Refining a nanobody against an Anaerococcus cold-shock protein

The starting design is a nanobody that sits across the strands and neighbouring loops of a cold-shock DNA-binding domain protein from Anaerococcus. Structures and outcomes alike are computed: a prediction, not an assay, decides each verdict.

Target sequence: MKMEGKVKFFDNKKGFGFIESESGDYFFHYSEIISDKVYKTIENGARVEFDVKDFGRGDTAFNVKKRS

Starting nanobody: DVQLVESGGGLVQPGGSLRLSCAASGFTIDDNMTGWFRQAPGKEREFIGAIYGEGDLTFYAVSVKGRFTISRDNSKNTLYLQMNSLRPEDTAVYYCAASEKPPRYWGDFDYWGQGTLVTVSS

Modelled complex:
């Protein structure tokens, strides 16, 4: 399920963050960031799209991709 | 030896308020991700919210945003959940959780409390 939001917070050192959306805040791990770079990071405030998987992880974002 | 102990659960009427506490020992909450979860009878455990970072940045599930407030007192090594405008659907066992390592998803926390029951009943 594709969702849109804005990165509320990303900790580059610990590698996780949260996305703010109309449906609430979603947690994501750095490994879910879609990027060609070796070190996957994303700036606070970035507009993103992401998937939400309901396998007991309903508030976790996956496949986080920065939008233009 | 890490221990999280929740307290403050009980019976409250709809529209009421209740404050939960989570006392931590064997581990310091100020540099770690800590948060609250709940599990209603017959349902999967649900993420409520978390607090992290030097600025006490908070994150909430949509079901509780605007009604619940997470805070902590690092000098007491204690996490709090202020619940306002309570509804019958908030009835659940409430758990605090903490992680020294970044979790990969909401259920990947290292430490969990035993839970405290909150019943919201008319």
């Amino acid at each position: 399920m594709k969702m849109e939001g804005k990165v509320k917070f990303f900790d580059n050192k610990k590698g996780f963050g949260f996305i703010e959306s109309e449906s609430g805040d979603y947690f994501f791990h750095y490994s879910e960031i879609i990027s060609d770079k070796v070190y996957k990071t994303i700036e606070n405030g970035a507009r993103v799209e992401f998937d939400v998987k309901d396998f007991g992880r309903g508030d976790t974002a996956f496949n986080v991709k920065k939008r233009s | 030896d890490v221990q999280l102990v929740e307290s403050g659960g009980g019976l409250v009427q709809p529209g009421g308020s209740l404050r939960l506490s989570c006392a931590a020992s064997g581990f310091t909450i100020d540099d770690n991700m800590t948060g609250w979860f709940r599990q209603a009878p017959g349902k999967e455990r649900e993420f409520i919210g978390a607090i992290y970072g030097e600025g006490d940045l908070t994150f909430y599930a949509v079901s509780v945003k605007g009604r619940f407030t997470i805070s902590r007192d690092n000098s007491k090594n204690t996490l709090y959940l202020q619940m306002n405008s309570l509804r019958p659907e908030d009835t659940a066992v409430y758990y605090c959780a903490a992680s020294e390592k970044p979790p990969r998803y909401w259920g990947d926390f290292d430490y969990w409390g035993q839970g405290t029951l909150v019943t919201v009943s008319s």

Numbering is sequential along each chain, not by an antibody scheme. In CDR2, Tyr52, Leu57 and Phe59 gather around the target's Phe9, while framework Tyr60 pairs backbones with target Asp25. Met33 of CDR1 rests on target Phe16 and Phe18, and CDR3 stretches from target Lys14 past Phe27 to Asp59 and Thr60. Each step modifies the running best, and its substitutions are kept only if they improve on it.

The first step combines D31K, P102Y and Y105L, and predicted binding is about the same. The original residues reach target Lys14, Phe16, Arg57 and Thr60, but the variant cannot be placed reliably, so its contacts are unknown.

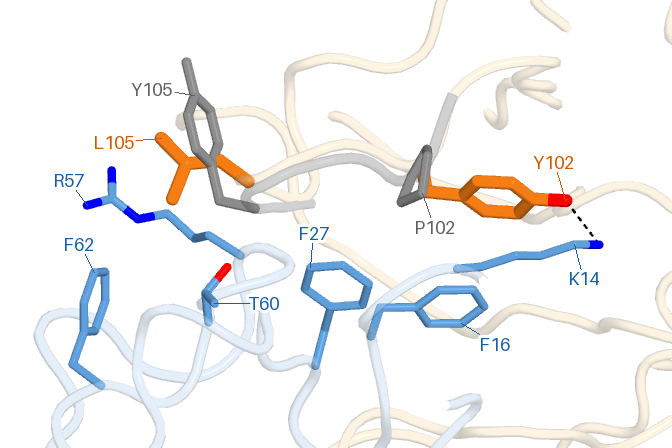
Y105L and P102Y near target Lys14, Phe16, Arg57 and Thr60, with old side chains gray, new ones orange and target residues blue. Dashes in these pictures mark polar contacts in a single prediction; the description keeps to bonds found in a majority of the models.

P102G with P103L also leaves predicted binding essentially unchanged. Gly102 only grazes target Lys14 and Phe16, where proline rested, and Leu103 takes over the contact with target Phe27. The starting design remains the running best.

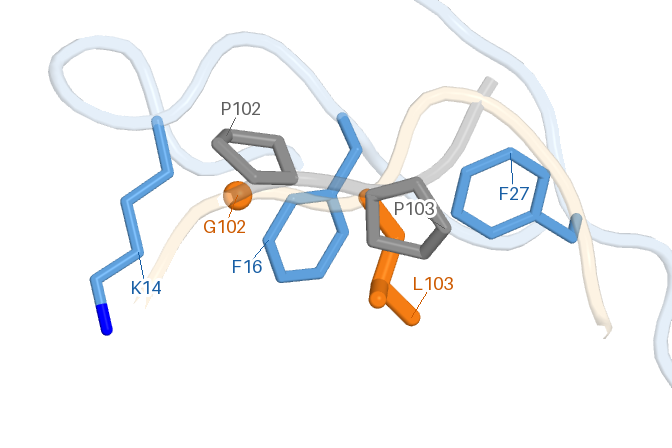
P103L and P102G beside target Lys14, Phe16 and Phe27.

The trio K101G, P102G and W106L is predicted to boost binding. Leu106 gives up tryptophan's backbone hydrogen bond to target Thr60 but lies against Phe27 as well as Asp59. Both glycines brush target Lys14, and the binder's Pro103 now reaches target Phe16. Better coverage of these aromatic rings may explain the gain, though no substitution can take sole credit. All three carry forward.

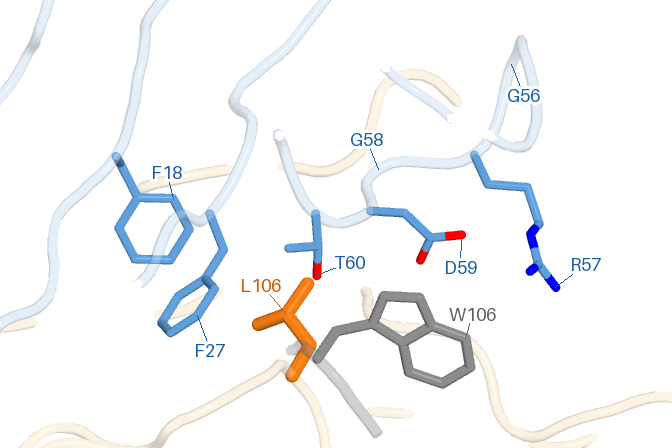
W106L among target Phe18, Phe27, Asp59 and Thr60.

Next come D56G and L106P, which are predicted to diminish binding. Binder position 56 has no lasting contact either way. Pro106 keeps target Phe27 but loses Asp59, perhaps because its ring lacks leucine's reach.

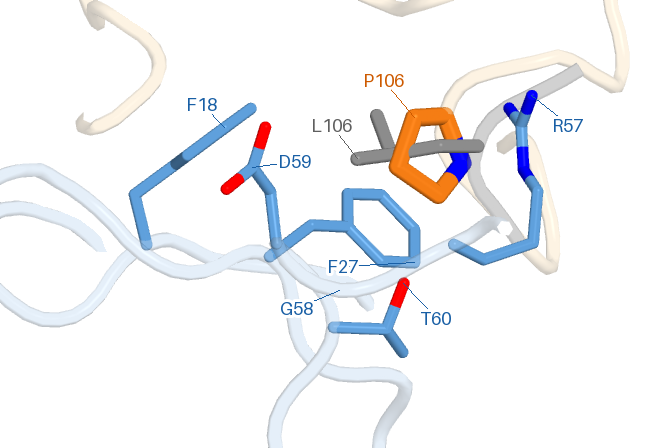
L106P with target Phe27 and Asp59.

Pairing N32L with Y52A makes little predicted difference. Tyr52 lay against target Phe9, Asp11 and Phe16 and hydrogen-bonded to Asp11, whereas alanine merely skims Phe9. Leu32 makes no steady contact. The contacts do not explain why these losses are tolerated.

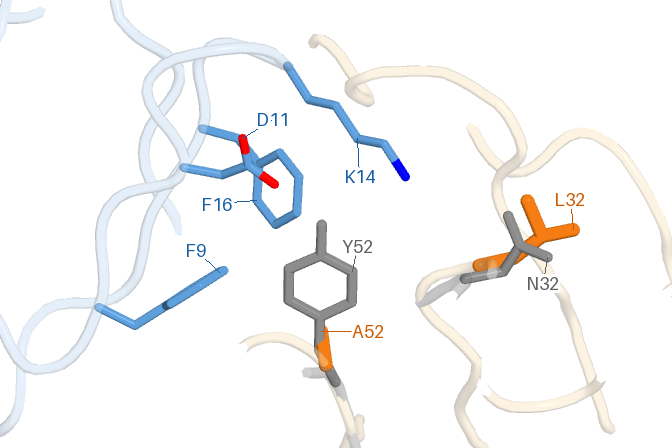
Y52A and N32L near target Phe9, Asp11, Lys14 and Phe16.

With F59L and G102D, binding is predicted to diminish. Leu59 trades target Lys8 and Phe9 for Tyr26 and Phe27. Asp102 settles against target Lys14, but that lysine loses its hydrogen bond to the binder's Asp31 backbone. Bringing opposite charges together does not guarantee a gain.

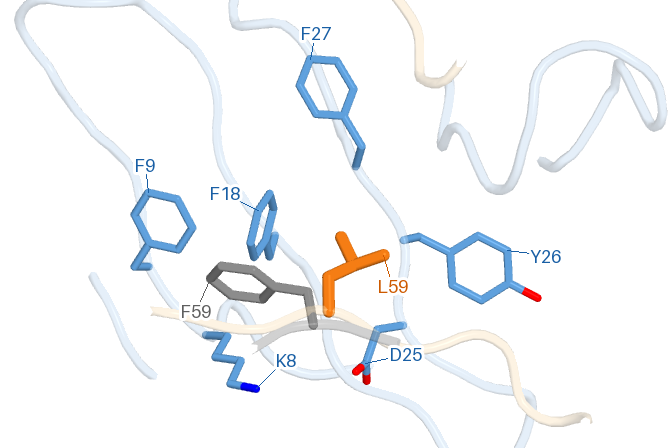
F59L amid target Lys8, Phe9, Phe18, Tyr26 and Phe27.

L57W plus P103D is predicted to diminish binding. Trp57 adds a contact with target Lys8, but Asp103 leaves target Phe16 and hardly reaches Phe27. A carboxylate, which prefers water, is probably a poor partner for these nonpolar rings.

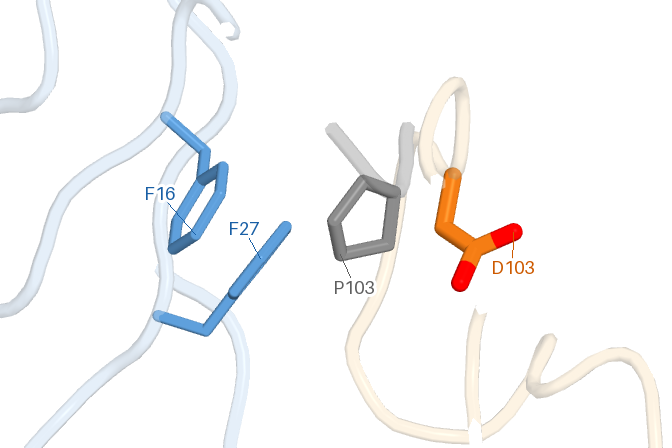
P103D beside target Phe16 and Phe27.

The acidic substitutions L57D, G101D and G102E are together predicted to diminish binding. Glu102 leans on target Lys14 and Phe16, but neither aspartate holds a contact, and the binder's Pro103 slips off target Phe16. Losing this nonpolar cover, along with leucine's on target Phe9, may outweigh the new contacts.

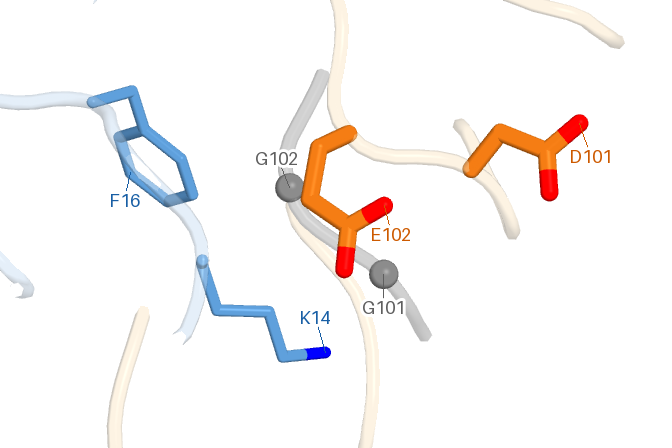
G102E and G101D near target Lys14 and Phe16.

Combining Y52E with L106Y is predicted to diminish binding sharply. The step replaces side chains that cover target Phe9, Phe16 and Phe27. No dependable arrangement emerges for the variant, so the cause stays open.

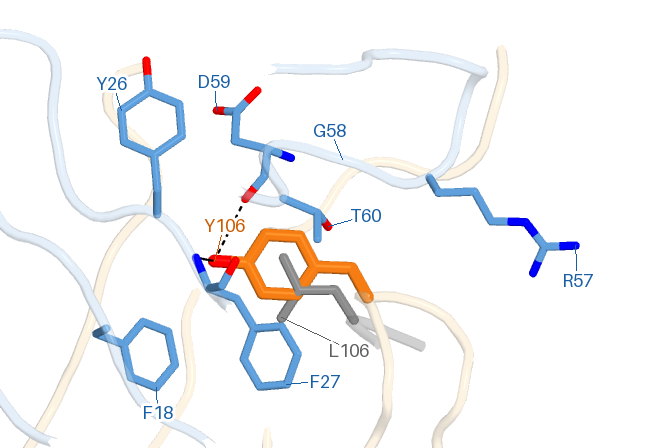
L106Y with target Phe18, Phe27 and Asp59.

P103L returns alongside Y105F, and the pair is predicted to boost binding. Leu103 touches target Phe16 and Phe27 as proline did, and Phe105, like tyrosine, only skims the latter. Leucine may fit the rings more snugly, but the unchanged contacts do not settle the reason. Both substitutions join the running best.

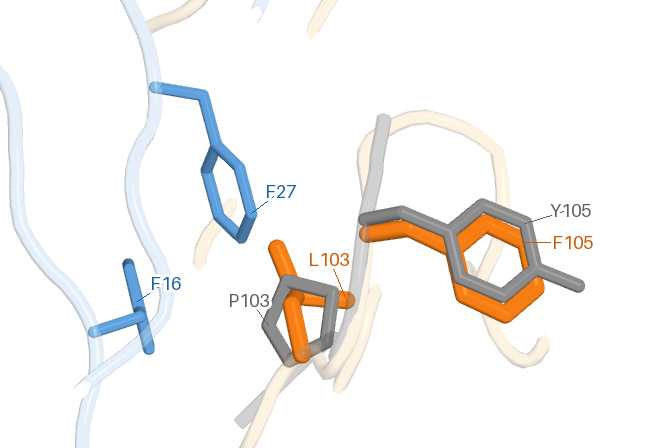
P103L and Y105F beside target Phe16 and Phe27.

R104K and L106R are predicted to diminish binding greatly. Lys104 has a looser hold than arginine on target His29. Arg106 gains a backbone hydrogen bond to target Thr60 but abandons Phe27 and Asp59. Despite the nearby acid, this spot seems to prefer a nonpolar side chain to a positive one.

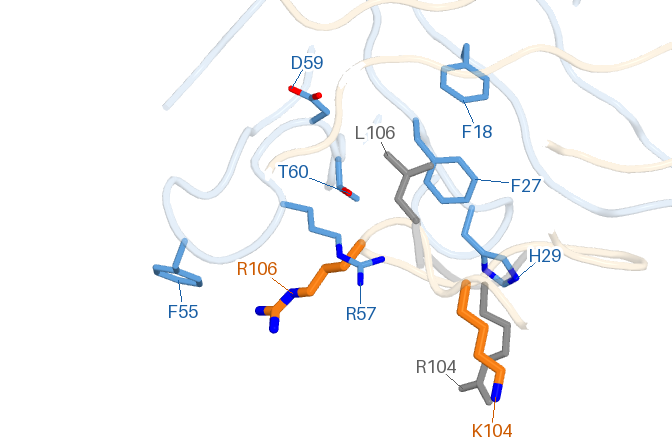
L106R and R104K among target Phe27, His29, Asp59 and Thr60.

The step to L103K and L106P is predicted to diminish binding steeply. It removes both leucines that rest on target Phe27, a plausible cause, although the new complex is too uncertain to interpret.

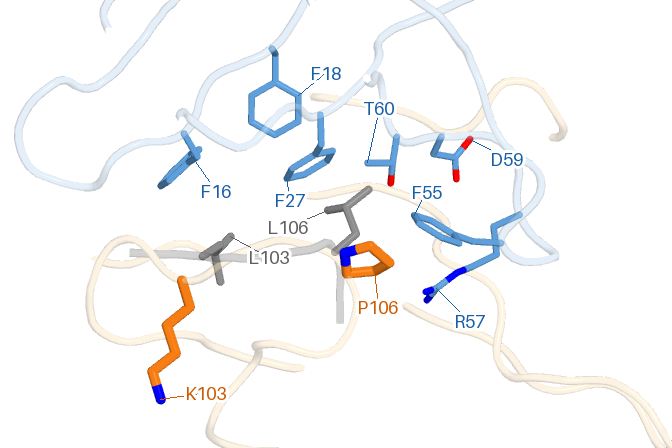
L106P and L103K near target Phe16, Phe27 and Asp59.

After N32Q, L57E and F59V, predicted binding holds about level. Val59 retains target Phe18 and Asp25 but loses Lys8 and Phe9, which the binder's Glu57 scarcely reaches. A new hydrogen bond from Gln32 to target Lys14 may compensate. The running best stands.

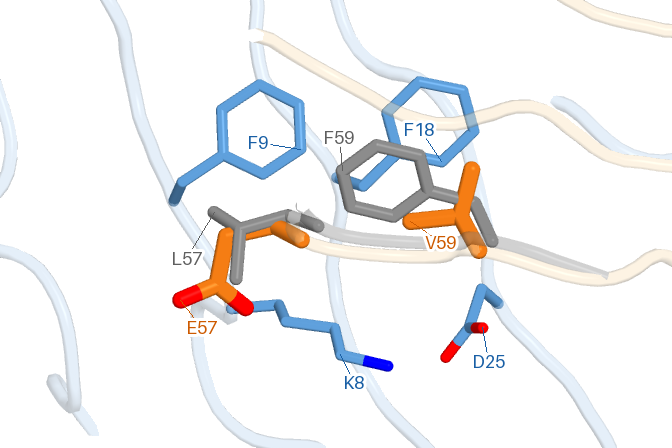
F59V and L57E with target Lys8, Phe9, Phe18 and Asp25.

F59S together with G101L is predicted to diminish binding severely. Ser59 hydrogen-bonds to target Asp25, yet the backbone pairing between that aspartate and the binder's Tyr60 disappears. Leu101 finds no stable partner. Since valine was tolerated, binder position 59 may need nonpolar character more than a ring, though the loss of Gly101 could also be responsible.

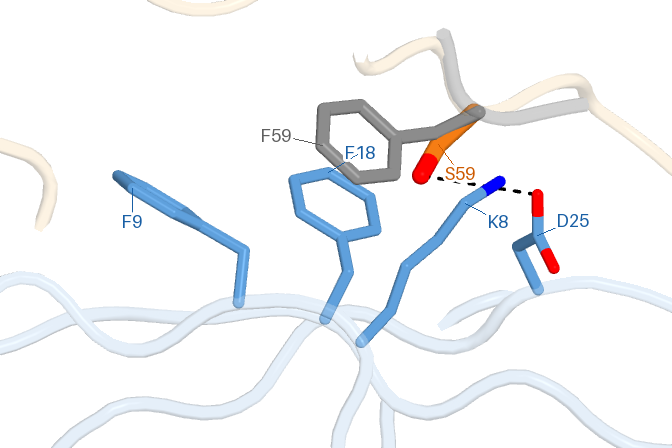
F59S with target Lys8, Phe9, Phe18 and Asp25.

F105Y and L106W restore two starting residues and are predicted to diminish binding substantially. Tyr105 makes only glancing contacts, while Trp106 adds target Phe18 and a hydrogen bond to the target's Asp59 backbone. However, the binder's Phe47 loses target Phe18, and its Tyr60 loses the backbone pairing. The bulky ring may gain its contacts at the expense of others.

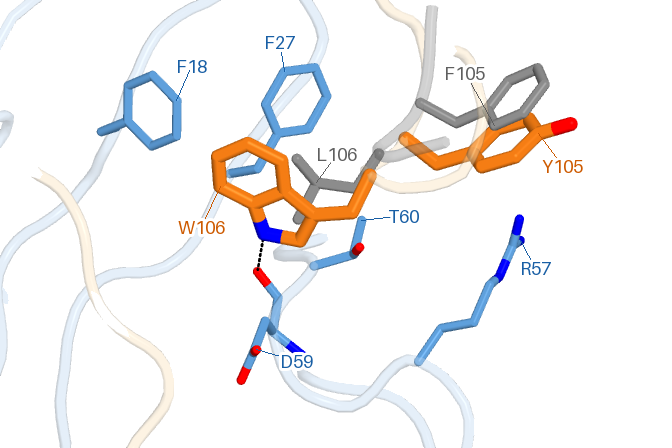
L106W and F105Y among target Phe18, Phe27, Arg57 and Asp59.

In CDR1, N32A and M33L are predicted to boost binding. Ala32 drops a faint contact with target Lys14, Leu33 sits on target Phe16 as methionine did, and framework Lys65 gains a hydrogen bond to the backbone of target Glu22. Leucine, being less flexible, may make the same contact at lower cost, but the two substitutions are not tested apart. Both are kept.

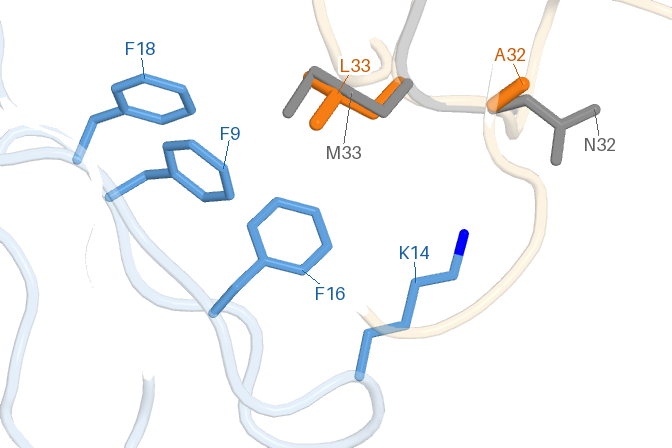
M33L and N32A near target Lys14, Phe16 and Phe18.

S99A with F109M has no clear effect on predicted binding. Neither position engages the target before or after. The binder's Phe105 picks up target Arg57 and Phe62 without evident benefit.

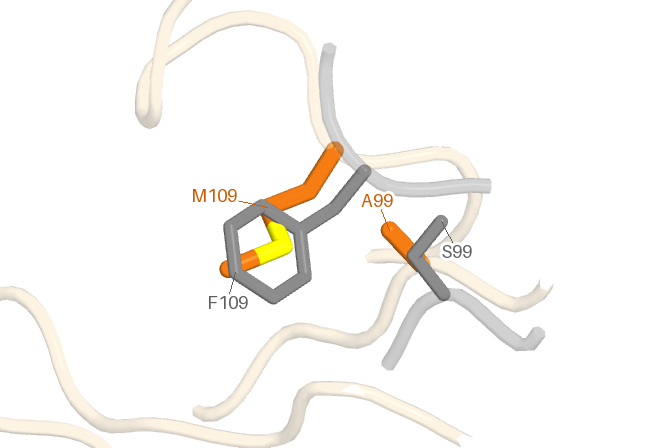
S99A and F109M, with no target residue near enough to draw.

Introducing L57R and E100S is predicted to diminish binding by a wide margin. Leu57 had covered target Phe9, and the backbone of Glu100 had hydrogen-bonded to target Lys14. A more positive binder might be unwelcome near the target's lysines, but without a trustworthy pose this is conjecture.

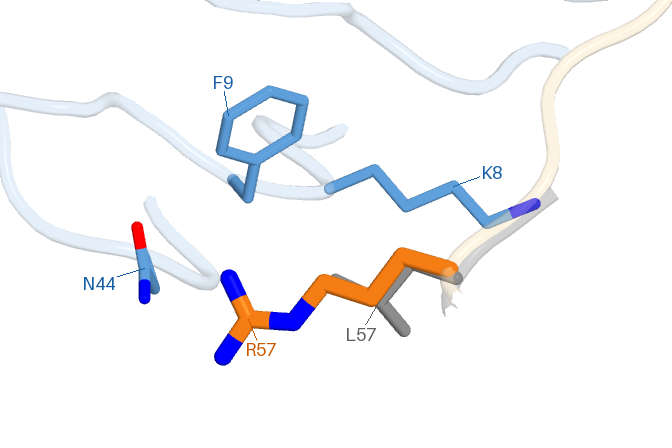
L57R, with the variant laid onto the earlier design's pose, near target Lys8, Phe9 and Asn44.

L33F, G102T and L103Y are jointly predicted to diminish binding heavily. Phe33 adds target Phe18, but Tyr103 exchanges target Phe27 for Lys14, and Thr102 makes no lasting contact. The binder's Asp31 and Tyr52 both lose hydrogen bonds to that lysine, suggesting that the larger side chains crowd the site.

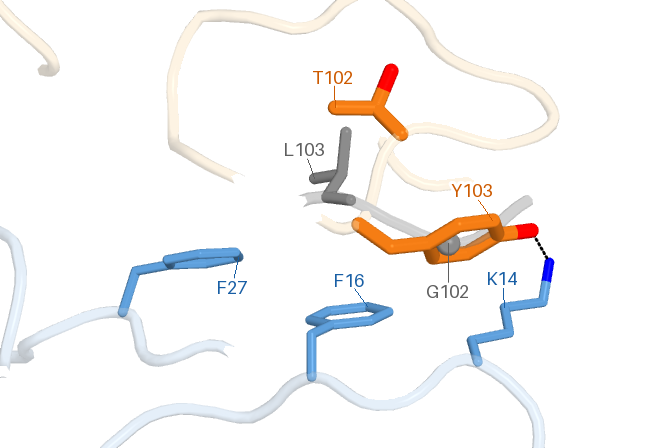
L103Y and G102T beside target Lys14, Phe16 and Phe27.

The overall best design carries N32A, M33L, K101G, P102G, P103L, Y105F and W106L. Together they are predicted to boost binding greatly over the start, and the interface is modelled with confidence.

Final sequence: DVQLVESGGGLVQPGGSLRLSCAASGFTIDDALTGWFRQAPGKEREFIGAIYGEGDLTFYAVSVKGRFTISRDNSKNTLYLQMNSLRPEDTAVYYCAASEGGLRFLGDFDYWGQGTLVTVSS

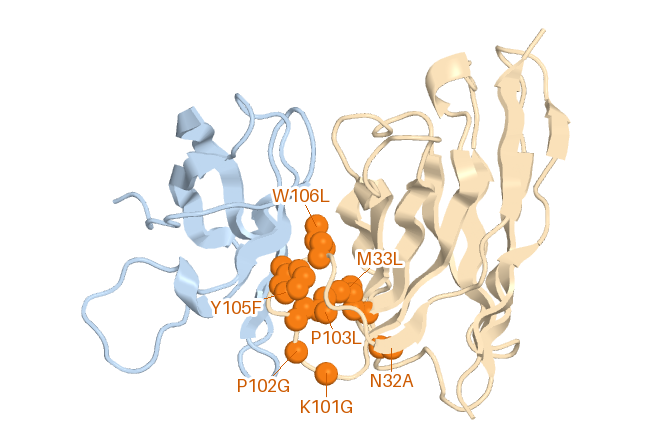
The final complex, with the target pale blue, the binder pale orange and side chains that differ from the start as orange spheres.

The predictions favor covering the target's exposed phenylalanines with medium-sized nonpolar side chains: the binder's Leu33 on target Phe16, its Leu103 across target Phe16 and Phe27, and its Leu106 against target Phe27 and Asp59. Glycines at binder positions 101 and 102 and phenylalanine at 105 accompany this fit, with Arg104 resting on target His29. The binder's Phe47, Tyr52, Leu57 and Phe59 between them cover target Phe9 and Phe18, while hydrogen bonds to target Lys8, Asp11, Lys14 and Asp25 line the edges. CDR2 allows some latitude, since variants with Ala52, or with Glu57 and Val59, hold level.

Because every step changes several residues, the cautions apply to combinations. The predictions disfavor those that put a charge or tyrosine at binder position 103, replace Leu106 with proline, arginine or an aromatic residue, enlarge Gly101 or Gly102, or break the backbone pairing of Tyr60 with target Asp25.